The target is RelE, the toxin of a bacterial toxin-antitoxin system. The site is a mostly helical surface with a short loop and a neighbouring strand, and the binder is an antibody Fv.

Target sequence: MDYKIKFLKNVTEKDLPSLPIKIESRVNKAIQERLTVDPVNLGEPLYHSFKGFRRLRVGDYRIMYCADTTKHEVTIVTIGHRDTIYEKALKVLKNHVFQ

Starting design: VH: EVQLVESGGGLVQPGGSLRLSCAASGFTVSHNQMNWVRQAPGKGLEWVGEIKPKSQGGTTHYAESVKGRFTISRDDSKNSLYLQMNSLKTEDTAVYYCARPASRLVQIGGKIRYSAPWGQGTTVTVSS VL: DIVMTQTPLSLSVTPGQPASISCKSSQSLDEDEDVTLLNWVLQKPGQSPQRLIYEVSNRDSGVPDRFSGSGSGTDFTLKISRVEAEDVGVYYCMQLERRVTFGQGTKLEIK

In silico complex, binder last:
């Protein structure tokens, strides 16, 4: 029923701690309340270089993730400001070419 | 597992100096906002100051009662937080704690949980 | 600074009876509609402080469901539905909306 949340190491080590505390709390709440429940409908699909990934907006910040509806899993790929999230995501994906 | 261990407390005379250390394990200090909090004997908790994560410029802020006398710093190579205390007064006598105030999501047993560790504390006694 | 005022400062409760602790802030803590950074911390005798409730109403790991937090704006409450002997200690509210500040603490004792 609920989706299991997985975090890439960069998210827990750098992305979350780098956020202002209030924003981190809002992001935590969004993950717990929205992405565990309906990650497909509550986030927006991404295209081109990020096909297969989705984003969720939290103020000026974005949570980039992918959802496996078969396994009921959400993988949080990166979190960052809307102006830098996609450059950040490219670096993360290059470092994690495969699992 | 996340742990914080304070050290460096002791007995010091008024006007003296002391440096407290907080060794962190299970997370990177420079990536996180960190706090110092103290508790005088028989009294409540009092915020002493904070240091912002490196990503936010590493700036520090202090309670008025210690501003100008205390300095918070960190050493990335030792993954440690420090509190330099100068011009100590008898009212600075307390147990000093380091803490990471932000809640952090972790996944334990398939559940999302929050973690916000406090250390054990180190005792500073300022008396003649 | 945001001043946090707790009432009562001392509470003596018969085991099995409820307890309620009030925390009032000098300014509204609801600057952001989604989240209010108001926590409750318990310091048991001879121990370091430990978080009990985070963000008004969320119990930390291992905290029994007899503990509940509620409130908004300037008024927050911690309730214990049935006090047990292990609940003795000093309860602090704390806010993290700005520079961290604590309430004065409420000492809970068993009659």
């Amino acid at each position: 029923m609920d989706y299991k949340i997985k975090f890439l190491k960069n998210v827990t080590e750098k992305d979350l701690p780098s956020l202002p505390i209030k924003i981190e709390s809002r992001v935590n709440k969004a993950i717990q309340e929205r992405l565990t429940v309906d990650p497909v409908n509550l986030g927006e699909p991404l295209y081109h270089s990020f096909k297969g990934f989705r984003r969720l907006r939290v103020g000026d910040y974005r949570i980039m993730y992918c959802a496996d509806t078969t396994k009921h899993e959400v993988t949080i790929v990166t979190i960052g400001h809307r102006d830098t999230i996609y450059e950040k995501a490219l670096k993360v994906l290059k470092n994690h070419v495969f699992q | 597992e996340v742990q914080l261990v304070e050290s460096g407390g002791g007995l010091v005379q008024p006007g003296g100096s002391l440096r407290l250390s907080c060794a962190a394990s299970g997370f990177t200090v420079s990536h996180n906002q960190m706090n110092w909090v103290r508790q005088a004997p028989g009294k409540g908790l009092e915020w002493v100051g904070e240091i912002k994560p490196k990503s936010q410029g590493g700036t520090t802020h202090y309670a008025e009662s210690v501003k100008g006398r205390f300095t918070i710093s960190r050493d990335d190579s030792k993954n440690s937080l420090y509190l330099q205390m100068n011009s100590l007064k008898t009212e600075d006598t307390a147990v000093y704690y380091c803490a990471r105030p932000a809640s952090r999501l972790v996944q334990i047993g398939g559940k999302i949980r929050y973690s916000a560790p406090w250390g054990q504390g180190t005792t500073v006694t300022v008396s003649s | 600074d945001i001043v946090m005022t707790q009432t009562p400062l001392s509470l003596s409760v018969t085991p099995g009876q409820p307890a309620s602790i009030s925390c009032k802030s000098s300014q509204s803590l609801d600057e952001d509609e989604d989240v209010t950074l108001l926590n409750w911390v318990l310091q048991k005798p001879g121990q370091s402080p430990q978080r009990l409730i985070y963000e008004v109403s969320n119990r930390d790991s291992g905290v029994p469901d007899r503990f509940s937090g509620s409130g908004s704006g300037t008024d927050f409450t911690l309730k214990i539905s049935r006090v047990e002997a292990e609940d003795v200690g000093v309860y602090y509210c704390m806010q993290l909306e700005r520079r961290v500040t604590f309430g004065q603490g409420t000492k809970l004792e068993i009659k």

All structures and effects on binding described here come from a structure prediction model, not from laboratory measurement. Numbering runs sequentially along each chain. Binder residues carry the prefix VH or VL, and residues without one belong to the target. Each mutant is built on and compared with the baseline, the best design so far.

Q: VH H31, in CDR-H1, hydrogen-bonds to the backbone of E13 and rests against K14 and P17. What does VH H31E do?

A: The modelled interaction gets much weaker, and the mutation is dropped. The mutant cannot be placed reliably on the target, so its contacts are unknown. A negative charge close to the acidic E13 may be unwelcome, even with K14 nearby.

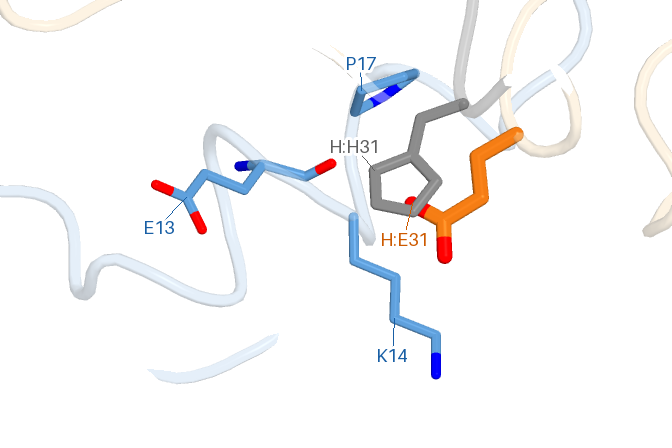
VH H31E is shown with E13, K14 and P17, with the old side chain in gray, the new one in orange and target residues in blue. Each close-up shows one of several predicted models, with close polar atoms joined by dashes; only those that persist from model to model count as bonds in the text.

Q: VH A102, in CDR-H3, sits against I21. What happens when VH A102G removes its methyl group?

A: The change is expected to enhance affinity and enters the baseline. Glycine only grazes I21, so added contact is not the explanation. Its small size or backbone freedom may let the loop settle more comfortably.

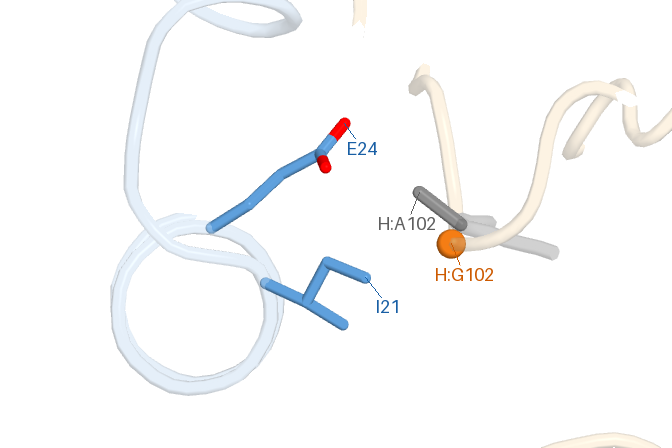
VH A102G is shown with I21 and E24.

Q: VL D32, in CDR-L1, makes only slight contact with K22 in this baseline. How does VL D32P fare?

A: It is a far poorer predicted binder and is set aside. Proline has no lasting contact with the target. Nearby, VL D34 moves against K22 and R26 but loses its backbone hydrogen bond to K29, which suggests that the rigid ring distorts the loop.

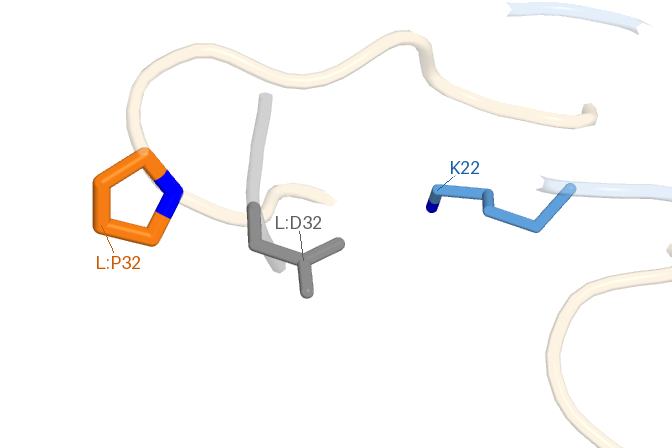
VL D32P is shown with K22.

Q: VL L37, also in CDR-L1, lies against I21 and K22. What follows from the smaller, more polar side chain of VL L37T?

A: Predicted affinity falls sharply, so leucine stays. Threonine keeps the contact with K22 but not I21, and VH Q33 also loses touch with I21. Leucine probably supplies the nonpolar reach needed to cover that isoleucine.

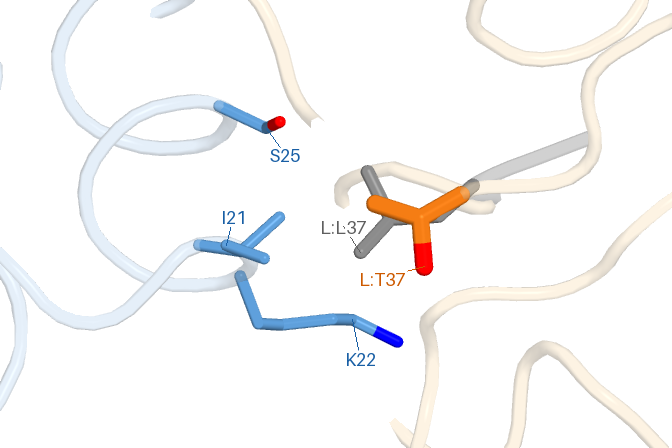
VL L37T is shown with I21, K22 and S25.

Q: VH Y114, in CDR-H3, leans on N28. What is the effect of removing its hydroxyl with VH Y114F?

A: The modelled interaction gets weaker, and tyrosine is retained. The phenylalanine ring meets T12 instead of N28. The hydroxyl, which bonds to Q32 in the starting design, may help hold the ring against this polar stretch of helix.

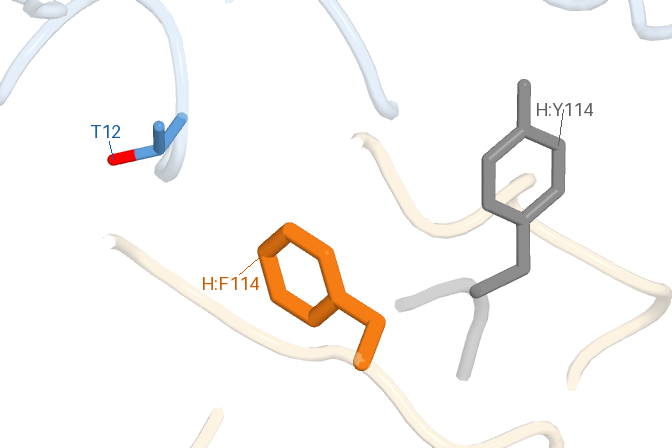
VH Y114F is shown with T12, with the old binder superimposed on the new pose.

Q: VH L105, in CDR-H3, contacts F7 and N28. How does the much larger side chain of VH L105W compare?

A: It is predicted to be tolerated, with no clear gain, and the baseline stands. Tryptophan touches N28 but gives up F7, so its extra surface apparently finds no useful packing.

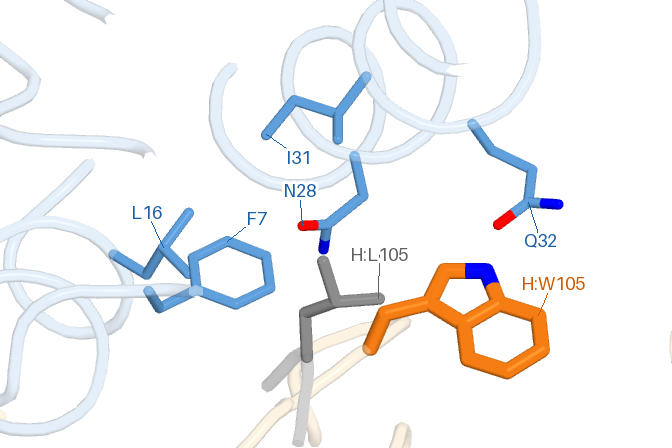
VH L105W is shown with F7, L16, N28, I31 and Q32.

Q: VL L37 still rests on I21 and K22. What happens when VL L37E puts an acid there?

A: This is expected to reduce affinity greatly and is not kept. Glutamate hydrogen-bonds to S25, and VH R104 gains a salt bridge to E24, but both of leucine's contacts disappear. The new polar links seem a poor exchange for nonpolar cover over I21 and the carbon chain of K22.

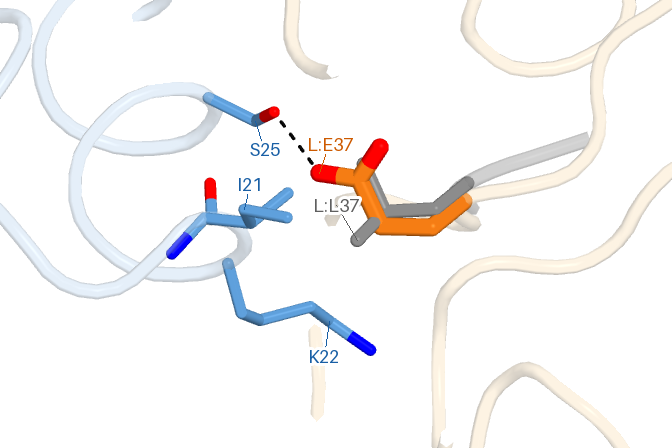
VL L37E is shown with I21, K22 and S25.

Q: VH S115, in CDR-H3, has no consistent contact with the target. What comes of adding a methyl group through VH S115T?

A: The mutant is a better predicted binder and becomes the baseline. Threonine makes no consistent contact either, and VH N32 loses its packing against P17, so the contacts do not explain the gain. The branched side chain might steady the base of the loop.

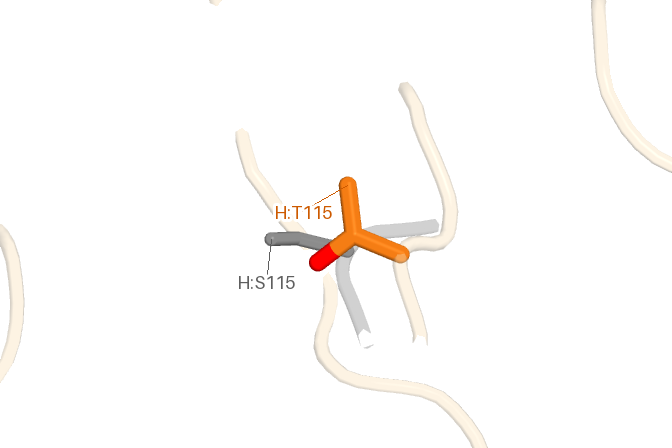
VH S115T is shown, with no target residue close enough to be drawn.

Q: VL E33, in CDR-L1, touches K22 and forms a salt bridge with R26. How does the neutral amide of VL E33Q perform?

A: It is inferior by the score, so glutamate remains. Glutamine still touches K22, but the salt bridge is gone and VL V35 loses contact with K29. Negative charge probably suits this basic face of the helix.

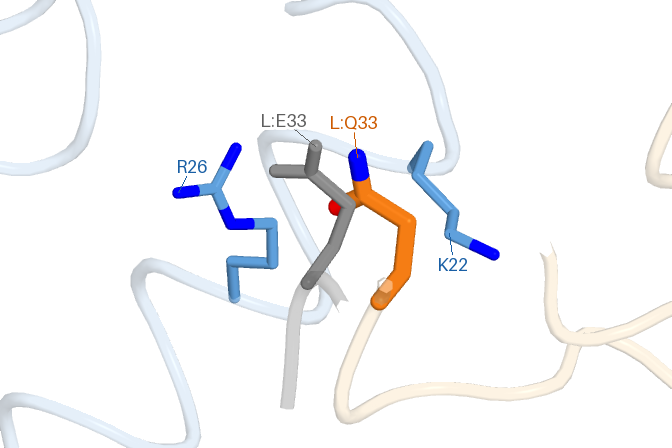
VL E33Q is shown with K22 and R26.

Q: VH Q56, in CDR-H2, hydrogen-bonds to the backbone of S18 and lies against P20. What does VH Q56H change?

A: The mutation is predicted to be very damaging and is discarded. Histidine preserves the hydrogen bond but loses P20, while VH Q33 leaves I21 and VH L105 picks up N28. A stiff ring may follow this turn of the target less well than flexible glutamine.

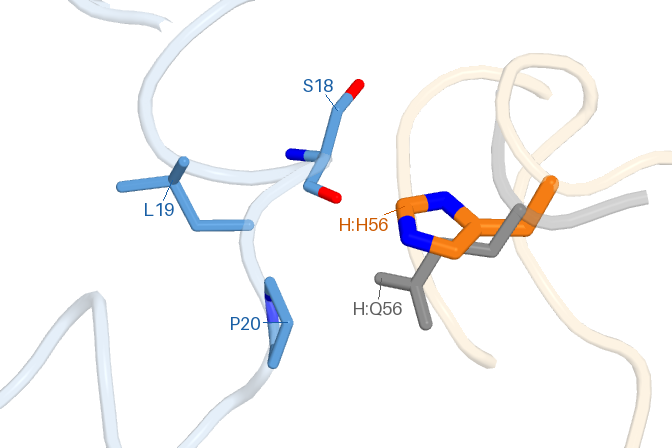
VH Q56H is shown with S18, L19 and P20.

Q: VH N32, in CDR-H1, now just brushes P17. What results from the longer, nonpolar side chain of VH N32M?

A: A much weaker modelled interaction results, and asparagine stays. Methionine does pack against P17, and VH S55 gains a hydrogen bond to the backbone of S18, so the contacts leave the loss unexplained. Asparagine may help shape its own loop.

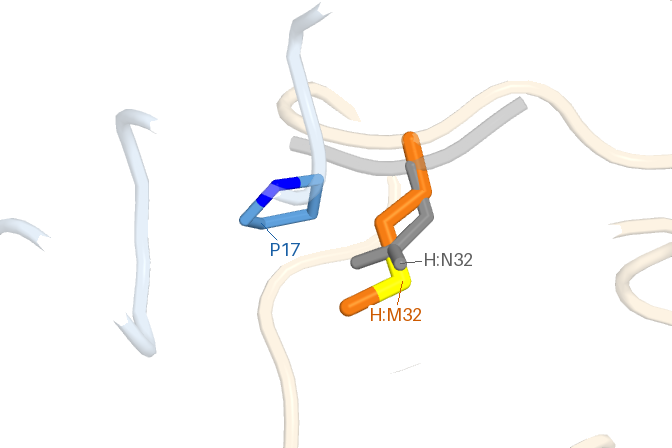
VH N32M is shown with P17.

Q: Its neighbour VH Q33 touches I21. What happens when VH Q33N shortens it by one carbon?

A: Predicted binding is about the same, and the baseline is unchanged. Asparagine has no regular target contact, and the pose shifts. VH R104 gains hydrogen bonds to the backbones of P17 and L19 and contact with E24, while VH H31 loses interactions with E13, K14 and S18. These changes may roughly cancel.

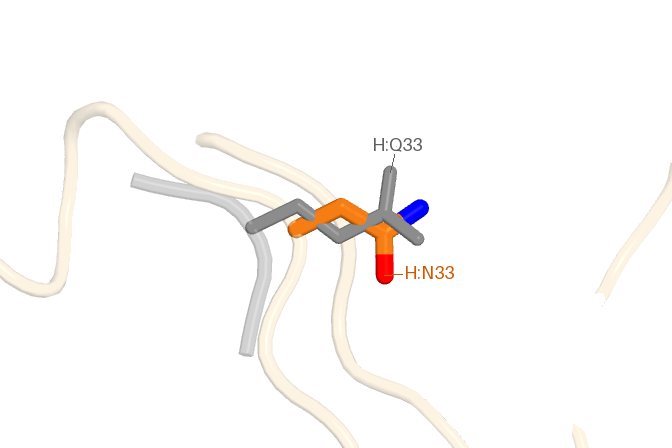
VH Q33N is shown with the old binder superimposed on the new pose and no target residue near enough to draw.

Q: VH I112, in CDR-H3, sits against F7 on the strand. How does its isomer do in VH I112L?

A: Expected affinity hardly moves, so isoleucine is kept. Leucine reaches I5 and Q32 as well as F7. Elsewhere the binder gains contacts with E13, P17 and N28, but VH H31 loses its bonds to S18 and VH Q33 leaves I21. Either branched hydrophobic residue seems to serve here.

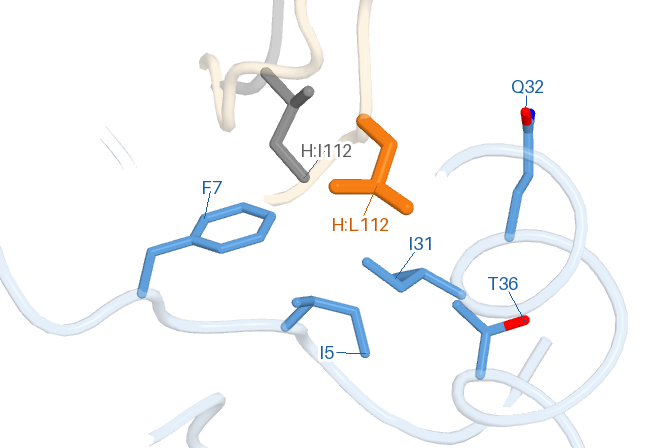
VH I112L is shown with I5, F7, I31, Q32 and T36.

Q: With VH S115T now in the baseline, VL L37 continues to contact I21 and K22. What does VL L37E do in this setting?

A: It again gives a far poorer predicted binder and is left behind. This time no dependable pose emerges. The result supports the inference that this position needs a nonpolar side chain.

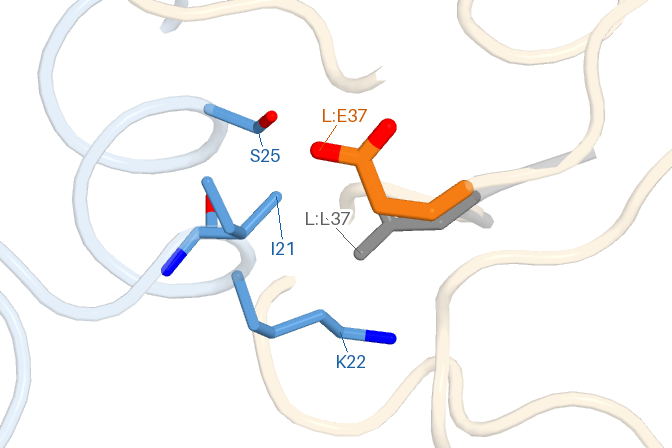
VL L37E is shown with I21, K22 and S25, with the mutant superimposed on the earlier design's pose.

Q: VH S103, in CDR-H3, lightly touches E24 and N28. What is the effect of VH S103E?

A: A large loss of affinity is predicted, and serine remains. Glutamate touches the same residues just as lightly, while other VH residues gain contacts with P17, S18 and L19. None of this accounts for the loss, though repulsion from E24 or crowding within the loop could.

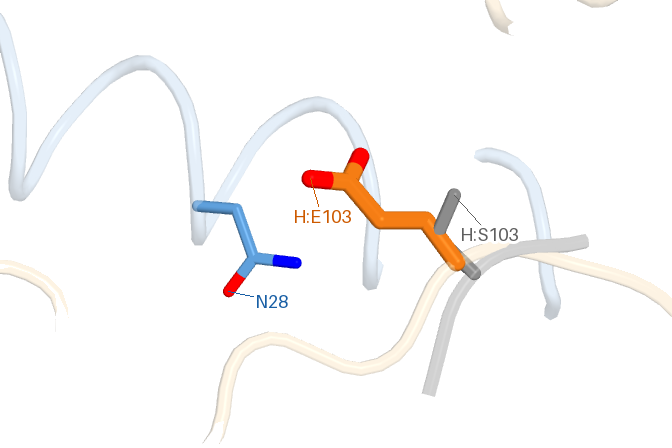
VH S103E is shown with N28.

Q: VL E55, in CDR-L2, hydrogen-bonds to S25. How does VL E55Q, similar in shape but uncharged, compare?

A: The modelled interaction becomes far weaker, so the baseline holds. Glutamine still hydrogen-bonds to S25, and the contacts offer no explanation. Keeping a hydrogen bond does not guarantee keeping predicted affinity.

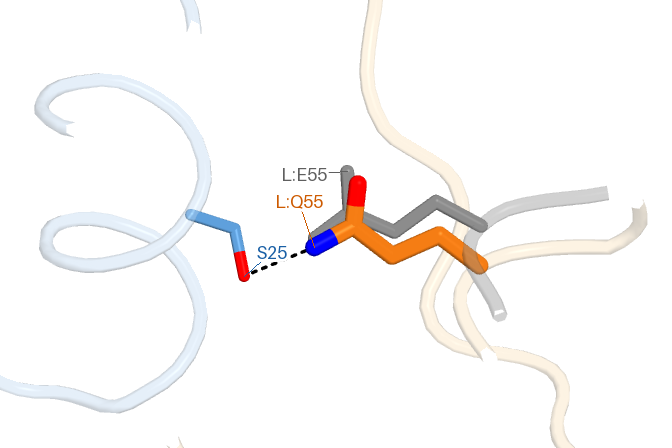
VL E55Q is shown with S25.

Q: VH R104, in CDR-H3, only skims T12 and E24 in this baseline. What happens with the aromatic ring of VH R104F?

A: The mutation is predicted to be advantageous and joins the baseline. Phenylalanine settles against P17, while VH I112 gains contact with I5 and VH Y114 with Q32. Aromatic rings often pair well with proline, and that packing may be worth more than a loosely engaged charge.

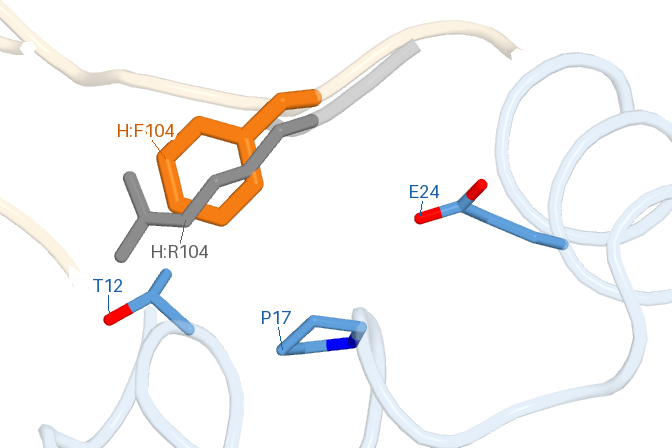
VH R104F is shown with T12, P17 and E24.

Q: VL E55 retains its hydrogen bond to S25 in the new baseline. What does the shorter amide of VL E55N do?

A: It is predicted to be tolerated, without a clear advantage, and glutamate stays. Asparagine scarcely reaches S25, while VH Y114 gains a hydrogen bond to the backbone of N28, which may compensate. Both amides remove the charge, so charge alone is unlikely to explain the VL E55Q result, although the two baselines differ.

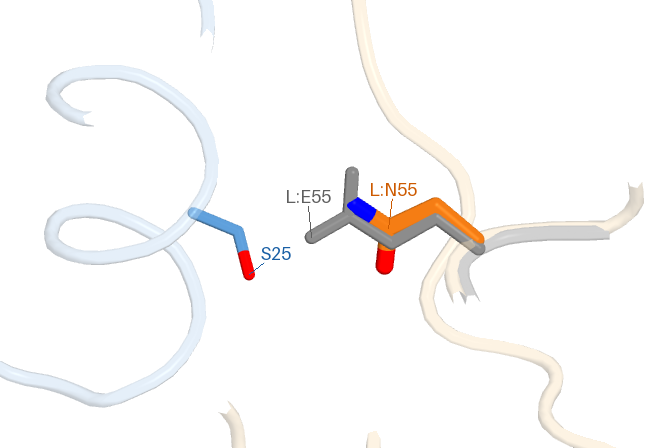
VL E55N is shown with S25.

The best design overall carries VH A102G + VH R104F + VH S115T, with VL unchanged. It is a far better predicted binder than the starting design, and its interface is modelled with confidence.

Final design: VH: EVQLVESGGGLVQPGGSLRLSCAASGFTVSHNQMNWVRQAPGKGLEWVGEIKPKSQGGTTHYAESVKGRFTISRDDSKNSLYLQMNSLKTEDTAVYYCARPGSFLVQIGGKIRYTAPWGQGTTVTVSS VL: DIVMTQTPLSLSVTPGQPASISCKSSQSLDEDEDVTLLNWVLQKPGQSPQRLIYEVSNRDSGVPDRFSGSGSGTDFTLKISRVEAEDVGVYYCMQLERRVTFGQGTKLEIK

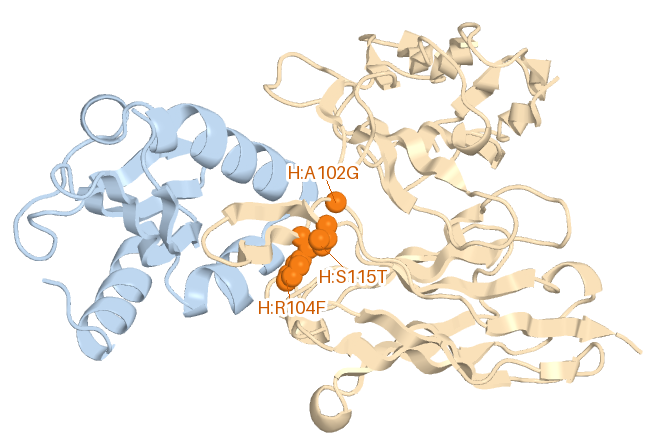
The whole final complex is shown with the target in pale blue, the binder in pale orange and the side chains that differ from the start as orange spheres.

Against this target, the predictions favor nonpolar cover at three places. Leucine at VL 37 lies over I21 and K22, and phenylalanine at VH 104 rests on P17. Hydrophobic residues at VH 105 and VH 112 cover the area around F7, with some latitude in shape, while VH Q107 bonds to the backbone of I5.

Around these patches, the predictions favor histidine at VH 31 and glutamine at VH 56, both bonding to the target's backbone, and tyrosine at VH 114 beside N28 and Q32. Charges are matched: acidic VL E33, VL D34 and VL E97 face the basic patch of K22, R26 and K29, where VL V35 also packs, and VH R100 pairs with E24. Glycine at VH 102 and threonine at VH 115 are preferred despite little or no target contact, perhaps through their effect on the shape of CDR-H3.

The predictions argue against glutamate at VH 31, VH 103 or VL 37, threonine at VL 37, proline at VL 32 and histidine at VH 56, and against removing the charge of VL E33 or the hydroxyl of VH Y114. They also disfavor methionine at VH 32 and glutamine at VL 55, even though both keep contact with the target.